# Side-chain swaps in a minibinder for a Bacillaceae thioredoxin domain-containing protein

The target is a thioredoxin domain-containing protein from Bacillaceae.

Target sequence: MAEQQGFDQLVDIEEGDPGEVPVEHYPGPNVGDQALDFSLKTTAGKTVTLSELRGKKVILNFWATWCPPCKDEIPIFQEFHDKKNKDVVIMAINIDPQYNVKQYEKNMGMTFPVLLDEDDKINSAYDILTVPTTFIIDEKGVIIHKKIGAFTSLDELERAVN

Starting minibinder: WSEKEKRLVAEFKKLMANLKSGEEVERAFEIAIDSGNAEVLKDFASKYPKVVLTNIAYYAKSPEGREIAKKMLSLLAQ

Modelled complex:
């Protein structure tokens, strides 16, 4: 069970130290891959389809309400969203939406799109091991940046977008 | 098991029966760690592997957290 869930990928096998693992060693799509298409509902019930966003960059973020580093980076995403860059869309996919996501969204002041992976299919297709995990997707649907862990500043996020 | 361990295992089971929020999920995980009971932590990990993986990665980023991450891995290996 634990081996199939990727625990070995978080441990330096030679030293047995739970240290940093290079991003490209995480499973799922990587920079240069076409982002996997999906349709999910927002917290407001609107259906959003990734492939319909061609022509814009997409910040695709996987997160959960039980995730402390996810909570830490939300203000950074909110500040980016508040700049109203119409060429970039944030899509925040909650991987475990049974836990009061709409109330959480309200409490945290999240006004960017929050999507609900209600049947676990999209985070499974992206092979998400840990949250937060963020992909920056260009206007043609190609992944140009993959981040494991939280962004720590608006400058870091802006550099990843560009 | 010690009296502390028995109490924590009972509290864990009660929480797991009706988790209502992400905060309760995080609390159940913390109780599993604090209990020192490998069966409880393994049970949690089988149901919430991403919670466990996320916290191991999060804790491993600091020297203080590395000891916590090592404890988690040790319990999971039993």

All structures and binding outcomes here are computed predictions, not measurements.

## Step 1: V51L

Q: Binder V51, in helix 4, packs against target W66. What happens with the larger leucine?

A: Predicted affinity falls. L51 still meets W66, but binder K50 and T54 lose it, and T54 also loses target V131. The extra bulk probably holds the neighbouring residues off the surface.

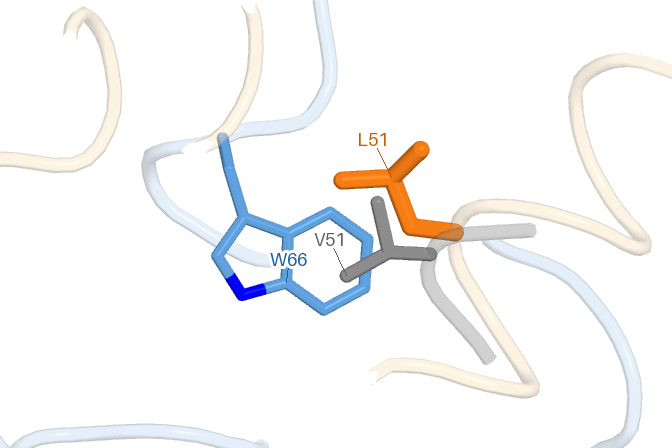
V51L beside target W66, with the old side chain gray, the new one orange and target residues blue. Each close-up shows one of several predicted models, with close polar atoms joined by dashes; the text follows the consensus of the predictions, so the two can differ.

## Step 2: Y58V

Q: Further along helix 4, binder Y58 rests on target P69. How does valine fare there?

A: Predicted affinity falls sharply, and the binder has no reliable placement. Aromatic rings stack well on proline, and a short, branched side chain probably cannot replace that broad face.

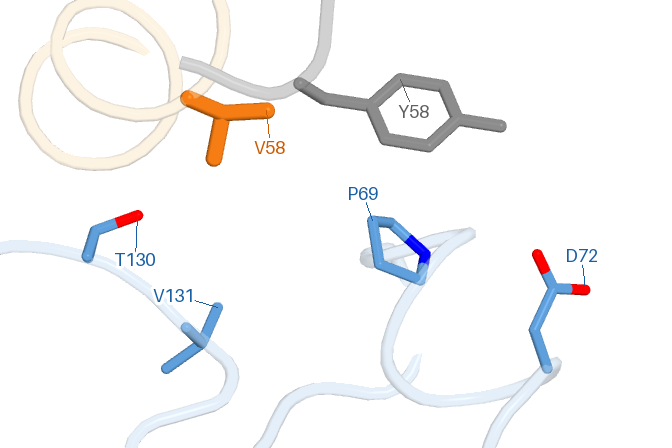
Y58V with target P69, D72, T130 and V131.

## Step 3: V51F

Q: What if binder V51, against target W66, becomes an aromatic phenylalanine?

A: The swap brings a steep fall in predicted affinity. F51 touches W66 and binder R66 picks up target P18, but K50 and T54 lose the same contacts as with leucine. Crowding again seems likely, now from a bigger group.

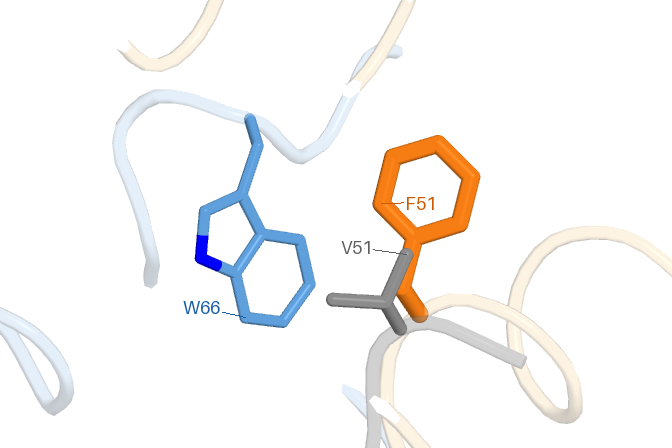
V51F next to target W66.

## Step 4: K50N

Q: Binder K50, in helix 4, lies against target W66 and I128 and hydrogen-bonds to N123. What does asparagine do?

A: Predicted affinity falls. N50 keeps W66 and N123, touches I95 and bonds to the backbone of target I128 and L129. Elsewhere, the binder gains contact with target T130 and I13 while partly leaving P18. Lysine's reach or charge may matter more than extra hydrogen bonds, though the contacts don't settle this.

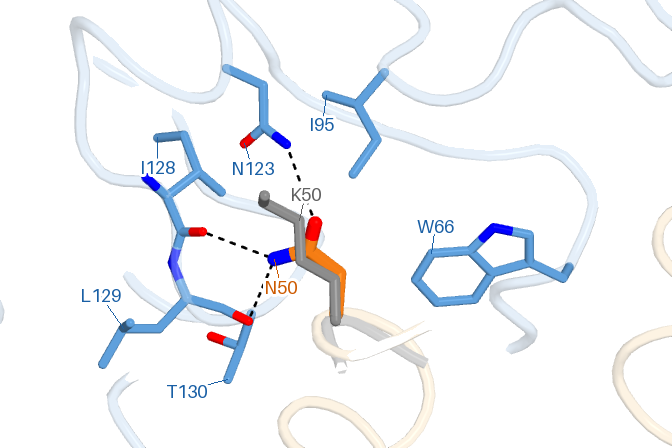
K50N among target W66, I95, N123, I128, L129 and T130.

## Step 5: P49G

Q: Binder P49, early in helix 4, touches target Q5. What follows from a swap to glycine?

A: No dependable pose emerges, and predicted affinity falls a long way. Proline restricts the backbone and often suits a helix's first turn, so it may help position the residues that follow.

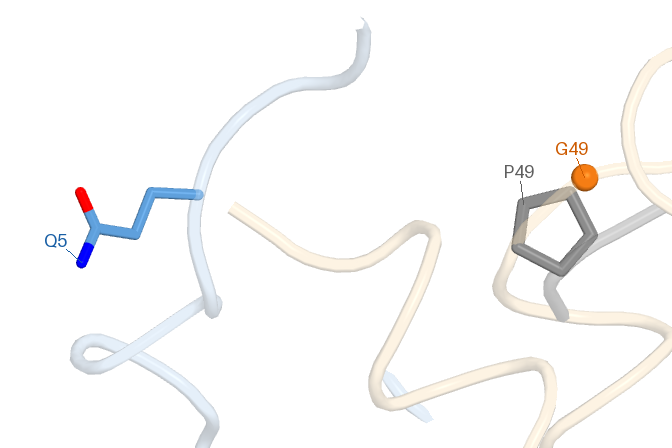
P49G near target Q5.

## Step 6: Y48F

Q: Binder Y48, in the loop before helix 4, hydrogen-bonds to target Y99. What is the effect of removing its hydroxyl?

A: Predicted affinity rises, and Y48F becomes the current lead. F48 packs against Y99 instead of bonding to it. The hydrogen bond may have been worth little, since water competes for such bonds, while a plain ring is easier to bury.

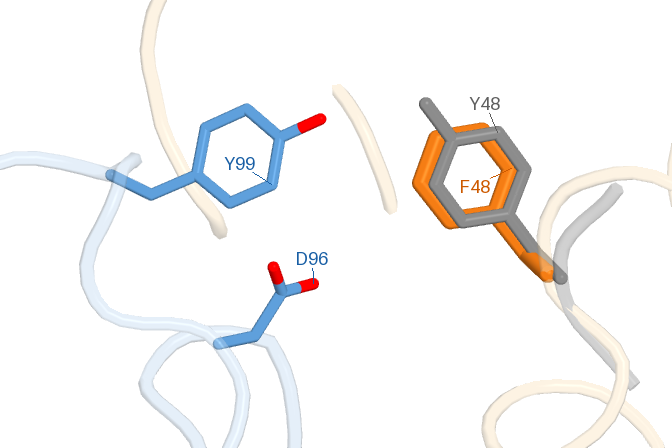
Y48F with target D96 and Y99.

## Step 7: V51D

Q: In the current lead, binder V51 still sits on target W66. How does aspartate, similar in size but charged, compare?

A: Predicted affinity falls heavily, with no trustworthy pose. Pressing a carboxylate against tryptophan probably strips away its water without supplying a partner. Together with leucine and phenylalanine, this suggests a site for something both small and nonpolar.

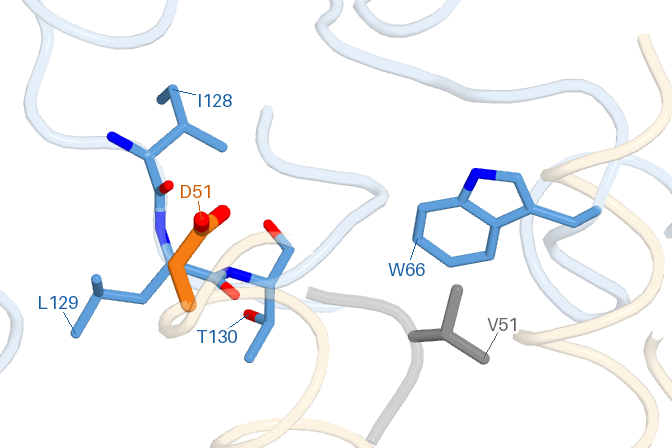
V51D laid onto the earlier design's pose, with target W66, I128, L129 and T130.

## Step 8: K50W

Q: Binder K50 now contacts target W66 and hydrogen-bonds to N123. What about tryptophan here?

A: There is a large fall in predicted affinity, and the binder's placement becomes uncertain. Like asparagine, tryptophan gives up lysine's charge and long, flexible chain, and its rigid rings may also be hard to fit.

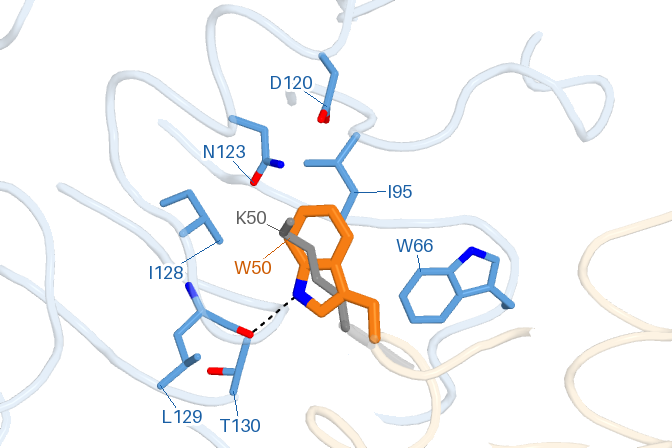
K50W surrounded by target W66, I95, D120, N123, I128, L129 and T130.

## Step 9: L53F

Q: Binder L53, in helix 4, nestles against target F7 and L129. How does phenylalanine do on this hydrophobic patch?

A: Predicted affinity falls. F53 keeps both partners and adds target E3, G6 and L10, so the contacts alone don't explain the loss. Leucine may simply match the shape better.

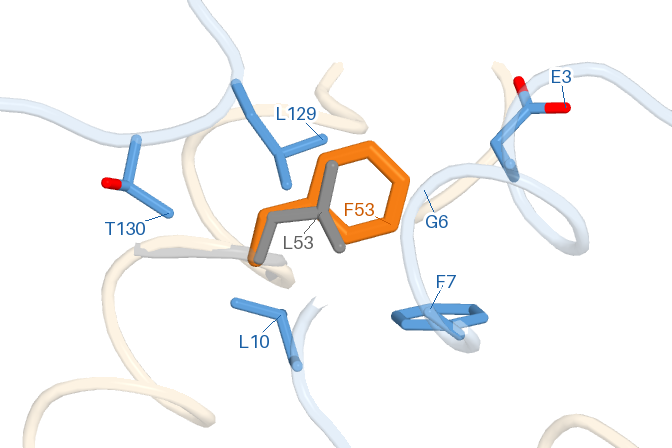
L53F with target E3, G6, F7, L10, L129 and T130.

## Step 10: R66Y

Q: Binder R66, in helix 5, only grazes target P18. What changes with tyrosine?

A: Predicted affinity falls markedly. Y66 finds no lasting partner, the binder shifts, and its V52 comes off target F7. Arginine's positive charge may suit this acidic stretch of the target, an attraction that needs no tight contact.

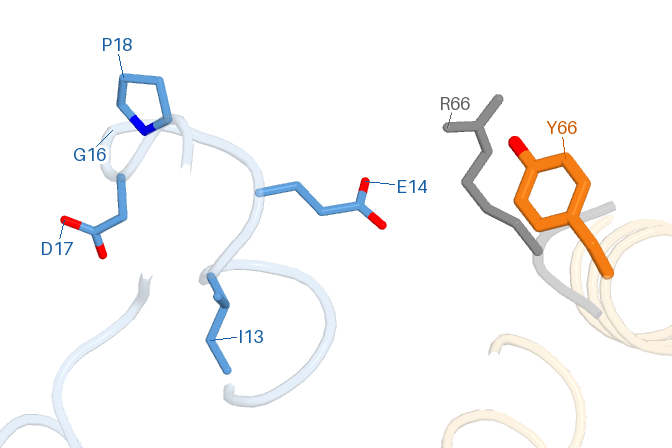
R66Y near target I13, E14, G16, D17 and P18.

## Step 11: P49E

Q: In the current lead, binder P49 just brushes target F7. How does glutamate fare?

A: Predicted affinity falls far, and the model cannot place the binder with confidence. Glycine and glutamate are very different yet give the same result, which suggests that proline's hold on the backbone matters more than its slight contact.

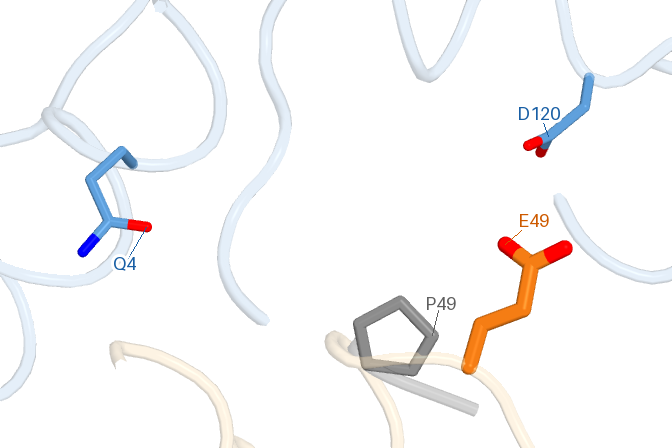
P49E with target Q4 and D120.

## Step 12: F29L

Q: Binder F29, in helix 2, has no consistent contact with the target. What does leucine do there?

A: Predicted affinity rises, making Y48F/F29L the current lead. L29 has no steady partner either, but binder Y58 now reaches target P68 and hydrogen-bonds to D72, and binder R66 bonds to the backbone of target G16. Meanwhile, binder F48 leaves target Y99 and binder L76 leaves target F7. The effect looks indirect, perhaps a repacking of the binder's helices.

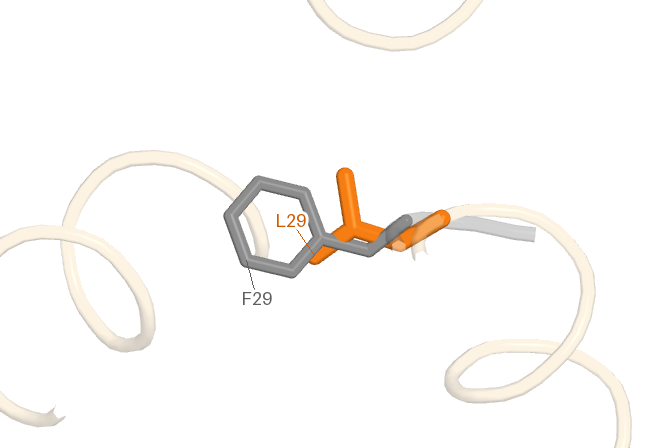
F29L, with no target residue close enough to draw.

## Step 13: E26M

Q: Binder E26, also in helix 2, leans on target W66. What happens with the nonpolar methionine?

A: This time predicted affinity falls. M26 keeps W66 and adds target P68, but binder R66 loses its contact and hydrogen bond with target G16. The cause is unclear, though this position may prefer a polar tip.

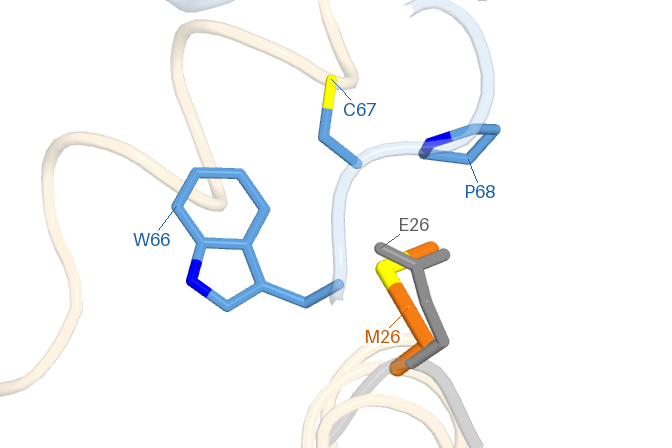
E26M beside target W66, C67 and P68.

## Step 14: N55M

Q: Binder N55, in helix 4, sits at the edge of contact with target W66 and P68. What does methionine bring?

A: Predicted affinity rises, and Y48F/F29L/N55M takes over as the current lead. M55 packs against P68, and binder K50 regains target I128. A flexible, nonpolar chain probably covers the proline ring better than a short amide does. Binder L53 loses target L129 and binder R66 loses G16, so that G16 bond appears dispensable.

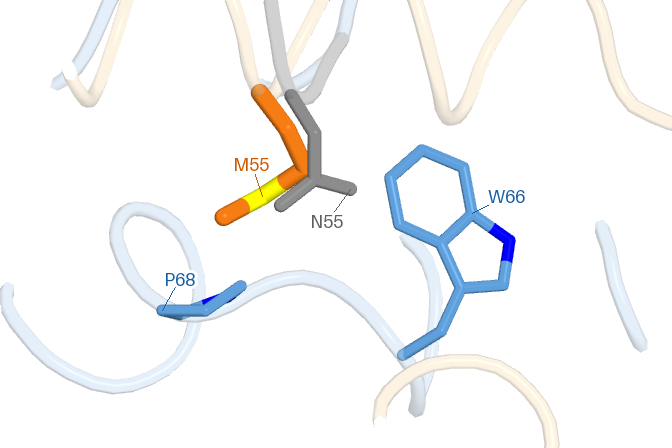
N55M with target W66 and P68.

## Step 15: Y58K

Q: Binder Y58 now spans target P68 and P69. How does lysine compare, with the acidic target D72 nearby?

A: The result is a deep fall in predicted affinity. K58 still touches both prolines but makes no salt bridge to D72. As with valine, the missing aromatic face is the likely cost.

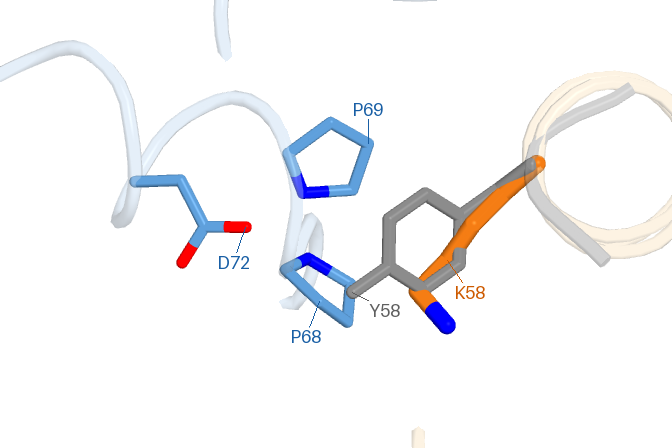
Y58K with target P68, P69 and D72.

## Step 16: K50W

Q: Binder K50 now packs against target W66 and I128, and hydrogen-bonds to N123 and the I128 backbone. What does tryptophan do in this setting?

A: Predicted affinity again falls sharply. W50 keeps the backbone bond and touches I95 and N123, while binder L53 gains target L129 and T130. However, position 50 loses the N123 hydrogen bond and its packing on W66 and I128. Lysine's slim chain and charged tip seem a better match for this partly polar site.

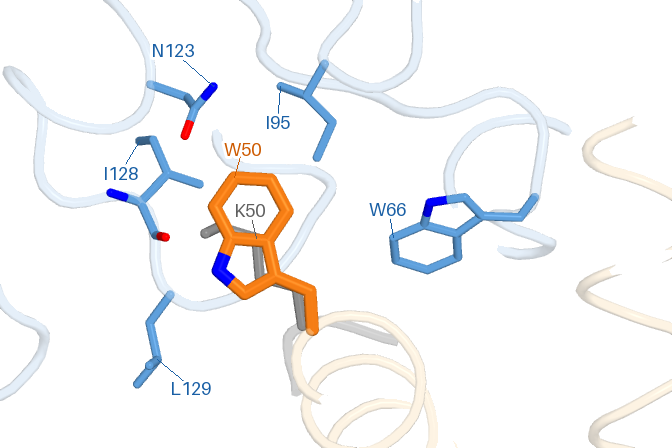
K50W among target W66, I95, N123, I128 and L129.

## The resulting design: F29L/Y48F/N55M

The best design carries F29L/Y48F/N55M. Its predicted affinity is far above that of the start, and its interface is modelled with confidence.

Final sequence: WSEKEKRLVAEFKKLMANLKSGEEVERALEIAIDSGNAEVLKDFASKFPKVVLTMIAYYAKSPEGREIAKKMLSLLAQ

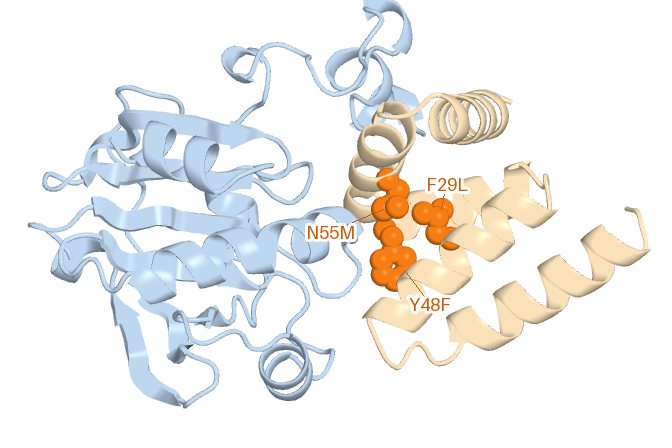
The final complex, with the target pale blue, the binder pale orange and the side chains that differ from the start as orange spheres.

## What this target wants from a binder

The predictions favor an interface built on binder helix 4 around target W66. Position 51 needs a small, nonpolar side chain such as valine, and lysine suits position 50, where it combines packing with hydrogen bonds. Target P68 and P69 favor nonpolar cover, from methionine at binder 55 and an aromatic tyrosine at 58. Against target F7, leucine is preferred to phenylalanine at binder 53.

Other modelled contacts go untested by swaps. Binder T54 touches target W66 and bonds to the V131 backbone, binder V25 meets target W66 and Y99, and binder V52 and L76 rest on target F7.

Around this core, the predictions favor binder L29, F48 and P49, none of which has a steady target contact in the final model, along with the original E26 and R66. They argue against bulk or negative charge at 51, replacing K50 or P49, and losing the ring at 58. Added contacts alone are a poor guide, since K50N, L53F and E26M all make new ones while predicted affinity falls.